Target (an anti-sigma factor antagonist from Rhodospirillales, possibly one domain of it): MHTHLESFSDSLVVTLSGRLTFAENGAFRQVVEDLAGSDRLAVVVDLGGLDFMDSAGMGLLLVARDVVAARGGHVSLRAAQGQVARMLRLAKFGDFFTLDFECAQV
Starting binder (a nanobody): DVQLQESGGGLVQAGGSLRLSCAASGSISDLLLMGWWRQAPGKEREFVARINKKGKTGLADSVKGRFTISIDSAENTLALQMNRLKPEDTAVYYCFAVNLGVYWGQGTQVTVSS

Folding the sequences together gives this model.
């Protein structure tokens, strides 16, 4: 998994690429540190570069949401496609995040 | 796993002050973020204040200029100094901490009488 963070005047964008699975715990710890250290209330997680995600990877996204929410912010997910978008729809992640991609069916 | 315990709540007259403390089970220096939320009866939980590992703070607009958040490294505690208290500040105050997960205290009651 590769990660890229960009700070804008009113938002933080976290771009994830490759695979988001249990094996990514170490790389995701750095993302959590960066999220906790940011003062941006609007956080966007861009998933357009992810090719695969499993249930452990979805749990890591929930950790990111909880960290940002604890400091008064919110997380939206964008650009998910293919298998990743299908996993998010099946797990009903619209209940936990603002989703910025097509979610018409499974 | 981080265990948190709040203290310092109580009854105070409007215009008064209280200092809340939050004790953590490990070294506070290992935590990425700490802060406070509150919940008044019949209302949703409301963010109050946060402080990160580098000492940078953020406060809700409703408490800016009246509340101060700080870390006391010698006592290994998070503190919330609450000045010029209003009846609207009446709530249960919850401490939180972040260390690869979010942990919450049990809450302490603050009651501001008019």
């Amino acid at each position: 998994m590769h990660t890229h963070l960009e700070s804008f005047s009113d938002s933080l964008v976290v771009t994830l690429s490759g695979r988001l699975t249990f094996a990514e715990n170490g790389a995701f710890r750095q993302v959590v540190e960066d999220l906790a250290g940011s003062d941006r209330l609007a956080v966007v997680v861009d998933l357009g570069g992810l090719d695969f995600m499993d249930s452990a990877g979805m749990g890591l996204l929930l950790v990111a949401r909880d960290v940002v929410a604890a400091r008064g912010g919110h997380v939206s997910l964008r650009a998910a496609q293919g298998q990743v978008a299908r996993m998010l729809r099946l797990a009903k992640f619209g209940d936990f995040f603002t989703l910025d991609f097509e979610c018409a069916q499974v | 796993d981080v265990q948190l315990q709040e203290s310092g709540g109580g009854l105070v007259q409007a215009g008064g002050s209280l200092r809340l403390s939050c004790a953590a089970s490990g070294s506070i220096s290992d935590l990425l973020l700490m802060g406070w939320w509150r919940q008044a009866p019949g209302k949703e939980r409301e963010f109050v204040a946060r402080i990160n590992k580098k000492g940078k703070t953020g406060l809700a607009d409703s408490v800016k200029g009246r509340f101060t958040i700080s870390i006391d490294s010698a006592e290994n505690t998070l503190a919330l100094q609450m000045n010029r208290l209003k009846p609207e500040d009446t709530a249960v105050y919850y401490c939180f901490a972040v260390n690869l997960g979010v942990y919450w205290g049990q809450g302490t009651q603050v009651t501001v009488s008019s």

Residues are numbered sequentially along each chain as shown. The site on the target is mostly helical. Val32, Ala36, Leu60, Val63, Val67, Ala69 and Ala70 offer greasy surface, while Arg29, Glu33, Asp66 and Arg71 bring charge, and a short loop runs through Ser38 and Asp39. The starting nanobody meets this surface with all three CDRs and two framework residues, Trp37 and Phe47. In CDR1, Leu32 packs against target Val32 and Glu33, and Leu33 against Arg71. In CDR2, Arg50 also packs against Arg71, the Asn52 side chain hydrogen-bonds to the backbone of Gly37, and Lys56 forms a salt bridge with Asp39. In CDR3, Phe96, Val98, Leu100 and Val102 cover the helices.

Structures and outcomes alike are computed: a model predicts each complex, and its confidence in the interface stands in for binding, which nobody has measured here. Each mutant is compared with the incumbent, the best design so far.

Q: Would L100F, in CDR3, help or hurt the interaction with the target?
A: Help, and by a large predicted margin; the mutant becomes the incumbent. Leu100 packs against target Arg29 and Val32. Phe100 keeps both and adds Phe28, Leu60 and Val63. The likely reason is size: a larger, aromatic side chain covers more of this greasy patch.

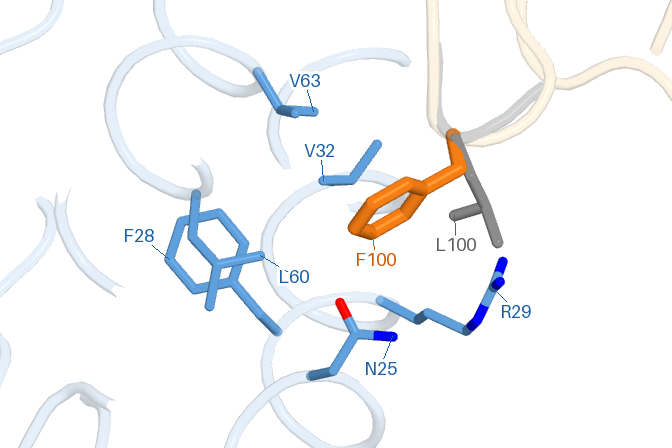
L100F in close-up, with the old side chain gray, the new one orange and target residues, including Arg29, Val32, Leu60 and Val63, blue. Only one of the repeated predictions is pictured each time, with dashes for its possible hydrogen bonds; the discussion ignores those that don't recur across predictions.

Q: Summarise the binding consequence of the L33A + N52D + V98I variant for the target.
A: Much reduced binding, as predicted; the incumbent stays. Before the change, Leu33 packs against target Arg71, Asn52 hydrogen-bonds to the Gly37 backbone and Val98 packs against Val67. The mutant has no reliably placed interface, so no new contacts can be read. Alanine's small size at 33 may cost packing, but the three mutations are not separated.

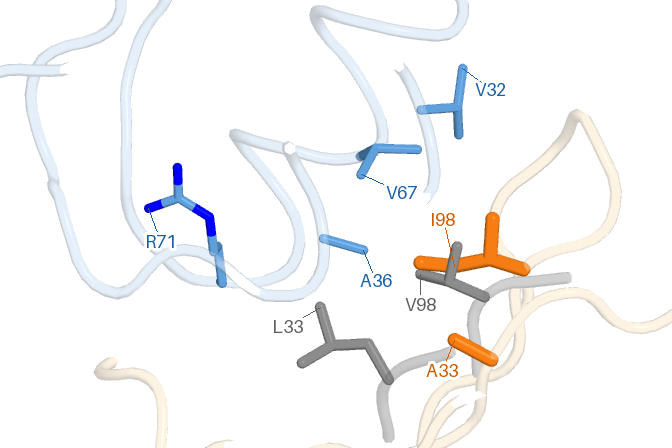
L33A and V98I in close-up, with target Val32, Ala36, Val67 and Arg71.

Q: Does binding survive L32F + F96V + V102W intact?
A: No, it is predicted to weaken greatly, and the incumbent stays. Phe32 gives up target Ala36 but reaches Arg29, Val63 and Val67 while keeping Val32 and Glu33. Val96 loses the steady contact Phe96 makes with Ala70. Trp102 swaps Val67 for Ala69. The binder also shifts: Leu33 gains neighbours, while Phe100 loses Val32 and Leu60. Changing three side-chain sizes at once may upset the fit, though no single mutation can be blamed.

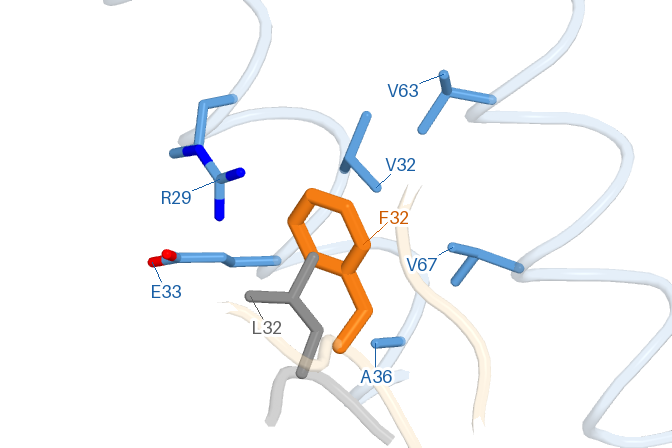
L32F, with the old binder laid onto the new pose, beside target Arg29, Val32, Glu33, Ala36, Val63 and Val67.

Q: Hypothetically, would V98A make this binder worse at binding the target or better?
A: Neither, by prediction: the two rank about the same, and the incumbent stays. Val98, in CDR3, packs against target Val67; Ala98 only grazes it. The small loss of greasy contact apparently matters little, which suggests that Val98 contributes modestly.

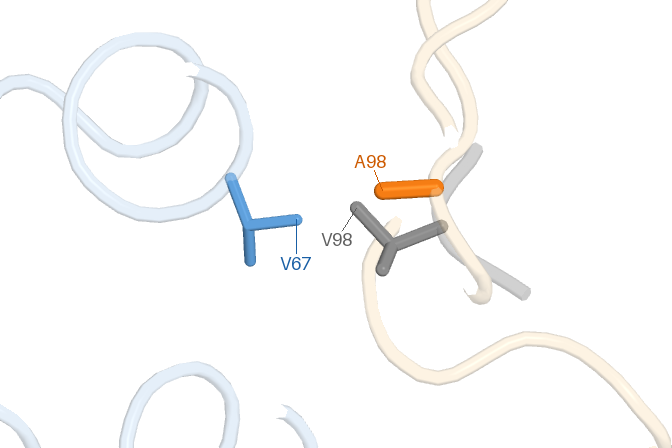
V98A in close-up, with target Val67.

Q: Would the L33V variant outcompete the incumbent for the target?
A: Plausibly not; it is predicted to lose by a wide margin, and the incumbent stays. Leu33, in CDR1, packs against target Arg71. With Val33 the model no longer settles on a dependable interface. Valine is just as greasy but shorter, so reach may matter here, yet one contact hardly explains so large a drop.

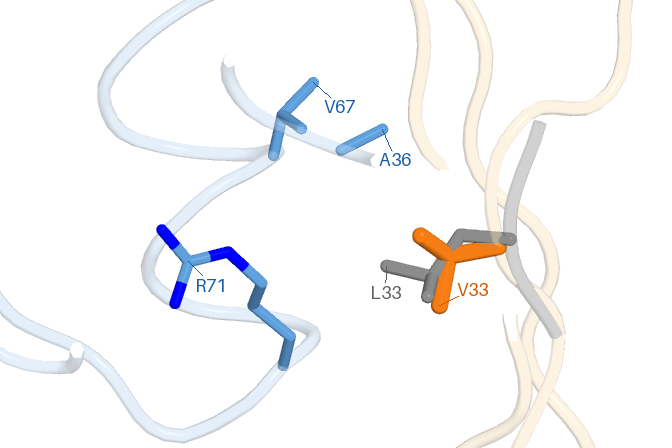
L33V, with the variant laid onto the earlier design's pose, beside target Ala36, Val67 and Arg71.

Q: Would L32M + L33M + N52T help or hurt the interaction with the target?
A: Help, by a plain predicted margin, and the mutant becomes the incumbent. Met32 trades target Ala36 for Arg29 while keeping Val32 and Glu33. Met33 keeps Arg71 and adds Ala36 and Val67. Thr52 loses the hydrogen bond to Gly37 and merely brushes Ala36 and Gly37. Elsewhere, Arg50 now hydrogen-bonds to the Ser38 backbone, and Lys53 pairs with Glu33. Methionine's long, greasy side chain plausibly suits the helices, but the credit belongs to the trio.

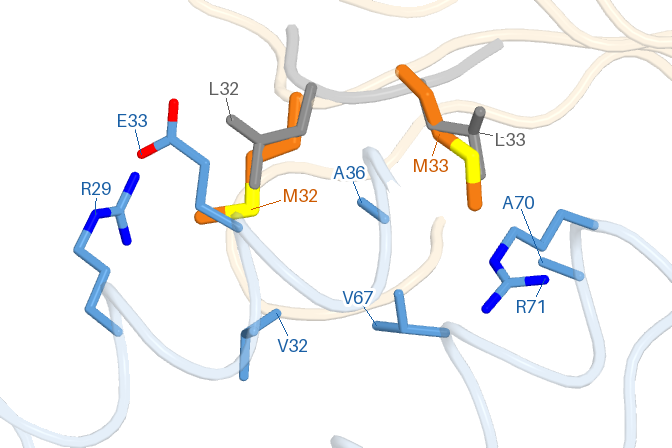
L32M and L33M in close-up, with target residues including Arg29, Val32, Ala36, Val67 and Arg71.

Q: Summarise the binding consequence of the F100E variant for the target.
A: Reduced binding, plainly so in the prediction; the incumbent stays. Phe100 packs against target Phe28, Arg29, Val32, Leu60 and Val63, whereas Glu100 only skims Arg29 and Val63. Lys56 gains a hydrogen bond to the Gly37 backbone, without rescuing the ranking. A charged side chain is probably a poor match for a largely greasy patch, even with an arginine at its edge.

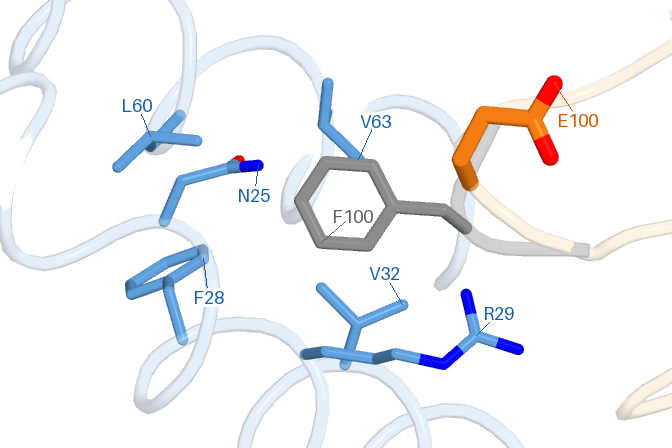
F100E in close-up, with target residues including Phe28, Arg29, Val32, Leu60 and Val63.

Q: Does binding survive I28V + F100M intact?
A: Yes, it is predicted to be about the same, and the incumbent stays. Residue 28, in CDR1, has no steady target contact before or after. Met100 keeps target Arg29, Val32 and Val63 but drops Phe28 and Leu60. Lys56 gains a hydrogen bond to the Gly37 backbone, while Val102 loses Val67. Methionine is greasy and long enough to hold much of the patch, which may be why little changes.

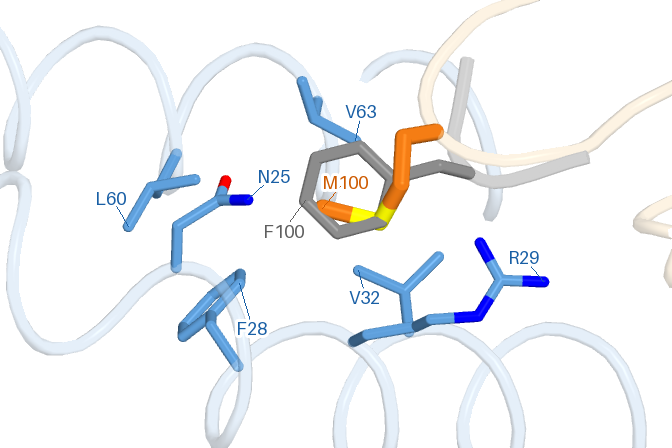
F100M in close-up, with target residues including Phe28, Arg29, Val32, Leu60 and Val63.

Q: Hypothetically, would R50N + V98I + F100W make this binder worse at binding the target or better?
A: Much worse, by prediction; the incumbent stays. Arg50, in CDR2, hydrogen-bonds to the backbones of target Ala36 and Ser38 and packs against Arg71 despite their like charges. Val98 packs against Val67, and Phe100 covers its five-residue patch. The mutant's interface cannot be placed with confidence. Asparagine is shorter than arginine and may not keep those bonds, but the blame cannot be divided among the three.

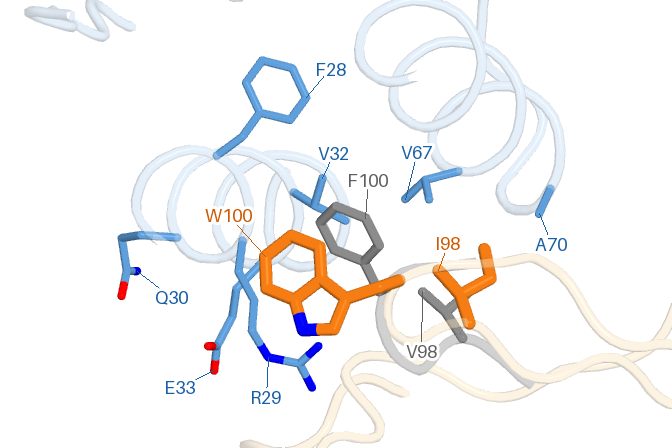
V98I and F100W, with the variant laid onto the earlier design's pose, beside target residues including Arg29, Val32, Val67 and Ala70.

Q: Would the M33P + F96L + F100L variant outcompete the incumbent for the target?
A: Plausibly not; the model ranks it far lower, and the incumbent stays. Met33 packs against target Ala36, Val67 and Arg71, Phe96 against Ala70, and Phe100 against its wide patch. None of the replacements has a trustworthy position. Proline restricts the backbone and may disturb CDR1, though two aromatic rings are lost as well, so the cause stays open.

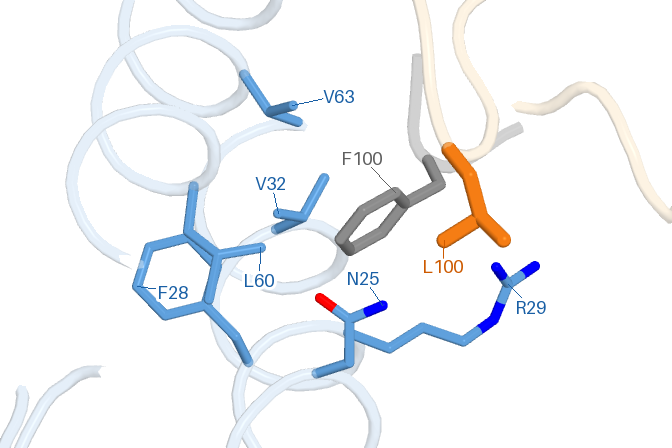
F100L, with the variant laid onto the earlier design's pose, beside target residues including Phe28, Arg29, Val32, Leu60 and Val63.

Q: Would R50A + K56E help or hurt the interaction with the target?
A: Hurt, and severely, according to the prediction; the incumbent stays. Arg50 hydrogen-bonds to the backbones of target Ala36 and Ser38, and Lys56 forms a salt bridge with Asp39. Alanine cannot make the first set of side-chain bonds, and glutamate would set a negative charge near negative Asp39. Either could do the harm; with no firm pose, the model does not say which.

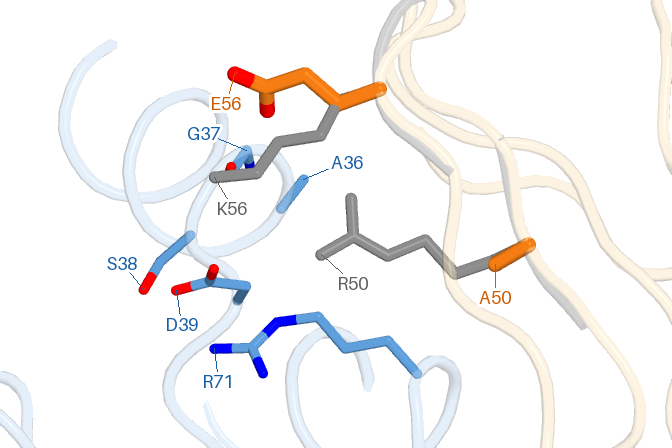
R50A and K56E, with the variant laid onto the earlier design's pose, beside target Ala36, Gly37, Ser38, Asp39 and Arg71.

Q: Summarise the binding consequence of the M33R variant for the target.
A: Greatly reduced binding, in the model's estimate; the incumbent stays. Met33 packs against target Ala36, Val67 and Arg71, and the Arg33 mutant yields no reliable interface. This mutation stands alone, so the loss is its own. Probably a positive charge is unwelcome between greasy residues and the target's own Arg71.

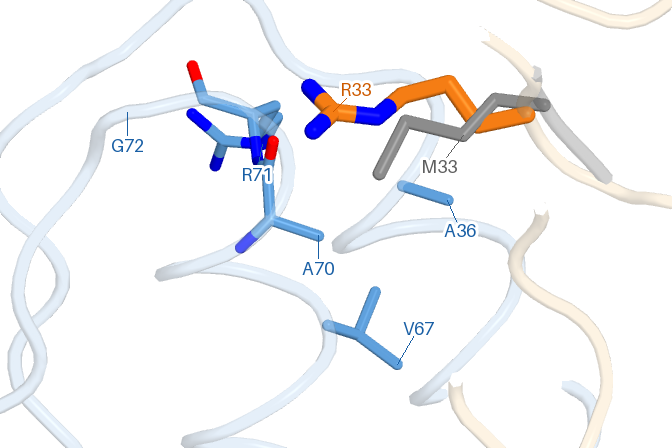
M33R, with the variant laid onto the earlier design's pose, beside target Ala36, Val67, Ala70, Arg71 and Gly72.

Q: Does binding survive K56E + N99L + F100L intact?
A: No, it is predicted to weaken greatly, and the incumbent stays. Lys56 has its salt bridge with target Asp39, Asn99 hydrogen-bonds to Arg29, and Phe100 packs broadly. The mutant's contacts cannot be read with confidence. Reversing the charge at 56 and removing a polar group at 99 both look costly, but their shares are unknown.

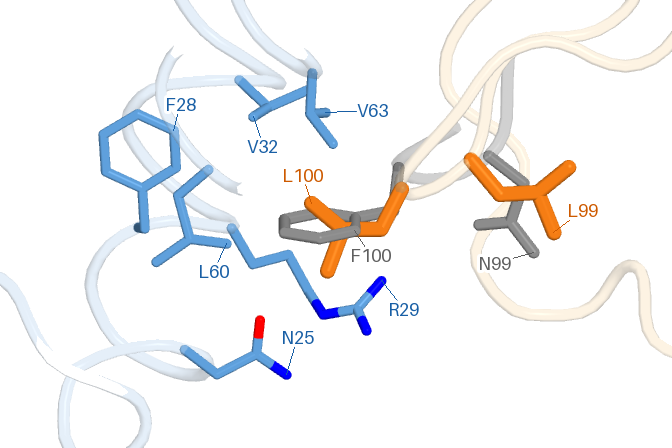
N99L and F100L in close-up, with target residues including Phe28, Arg29, Val32, Leu60 and Val63.

Q: Hypothetically, would V98A + F100M make this binder worse at binding the target or better?
A: Better, by a plain predicted margin, and the mutant becomes the incumbent. Ala98 only grazes target Val67. Met100 keeps Arg29, Val32 and Val63 but gives up Phe28 and Leu60. In return, Asp30 forms a salt bridge with Arg29, and Lys56 hydrogen-bonds to the Gly37 backbone. These polar gains may outweigh the lost packing. V98A alone made little difference in an earlier incumbent, so the gain belongs to the pair.

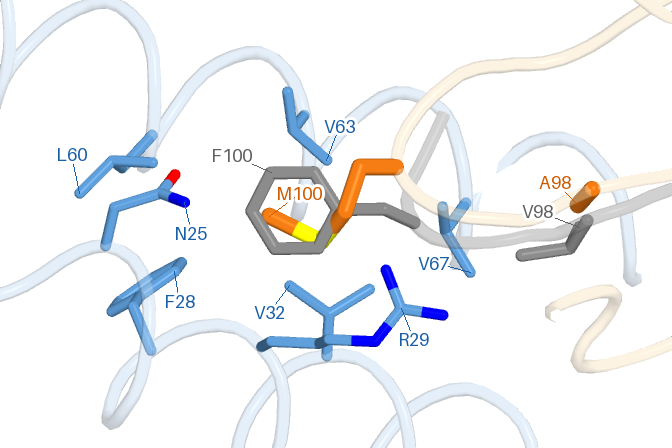
V98A and F100M in close-up, with target residues including Arg29, Val32, Leu60, Val63 and Val67.

Q: Would the I28V + M32L + M33V variant outcompete the incumbent for the target?
A: Plausibly not; it is predicted to fall far behind, and the incumbent stays. Residue 28 has no steady contact to lose. Met32 packs against target Arg29, Val32 and Glu33, and Met33 against Ala36, Val67 and Arg71. The mutant offers no dependable pose. Valine's shorter side chain at 33 is a reasonable suspect, since L33V alone also ranked far lower, but the mutations are not isolated here.

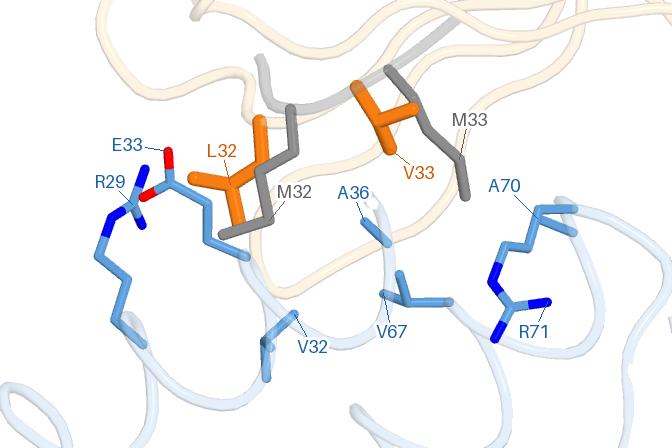
M32L and M33V in close-up, with target residues including Arg29, Val32, Ala36, Val67 and Arg71.

Q: Would K56I + M100L help or hurt the interaction with the target?
A: Hurt, by a large predicted margin; the incumbent stays. Leu100 keeps Met100's contacts with target Arg29, Val32 and Val63. Ile56 packs against Gly37 but, lacking a polar group, loses lysine's hydrogen bond to that residue's backbone. That loss may contribute, yet the contacts do not account for so large a fall.

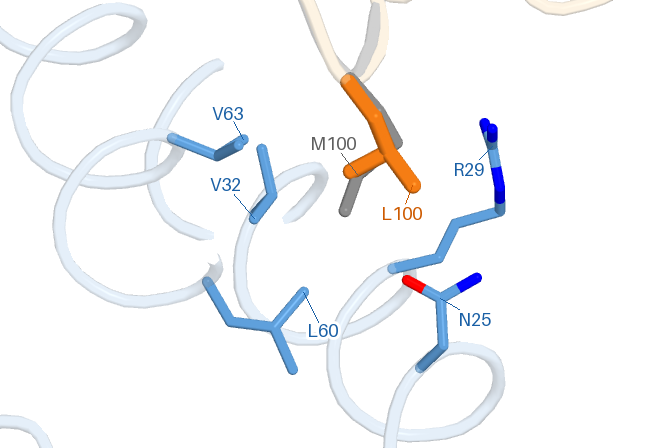
M100L in close-up, with target Asn25, Arg29, Val32, Leu60 and Val63.

The overall best is therefore the V98A + F100M mutant, which also carries L32M, L33M and N52T. It is predicted to rank far above the starting design, with a confident interface.

Final design: DVQLQESGGGLVQAGGSLRLSCAASGSISDLMMMGWWRQAPGKEREFVARITKKGKTGLADSVKGRFTISIDSAENTLALQMNRLKPEDTAVYYCFAANMGVYWGQGTQVTVSS

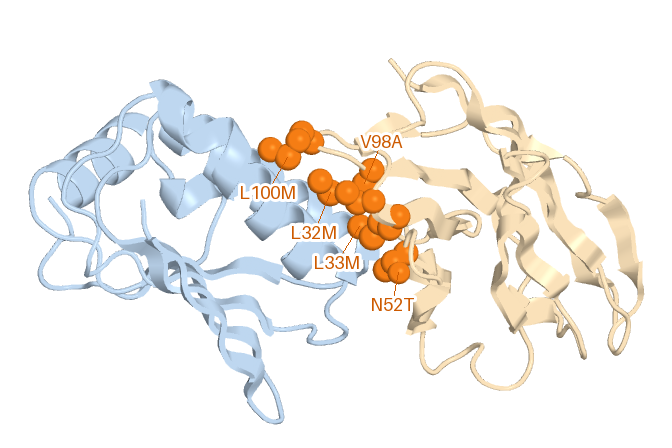
The whole final complex, target pale blue and binder pale orange, with side chains that differ from the start as orange spheres.

What does this target want from a binder? The predictions favor a greasy core edged with well-placed polar groups. At position 33, a long, flexible, uncharged side chain looks best: methionine reaches target Ala36, Val67 and Arg71, while valine and arginine each rank far lower when tried alone. Methionine at 32 belongs to the same successful trio, so its own share is unknown. At 100, phenylalanine beats leucine in the one direct test, methionine serves well in company, and glutamate is best avoided. Position 98 tolerates alanine.

Phe96 and Val102 both pack against Ala70, as does framework Trp37, whose side chain also hydrogen-bonds to that residue's backbone. Every mutant that alters 96 or 102 ranks far lower, though always alongside other changes. Around the loop, Arg50 and Lys56 supply hydrogen bonds to the target's backbone, and replacements there fare badly too, again only in combination. Keeping both is the cautious choice, as is avoiding a negative charge at 56, near Asp39. Asp30 suits positively charged Arg29. Whether any of these designs truly binds remains for experiment to show.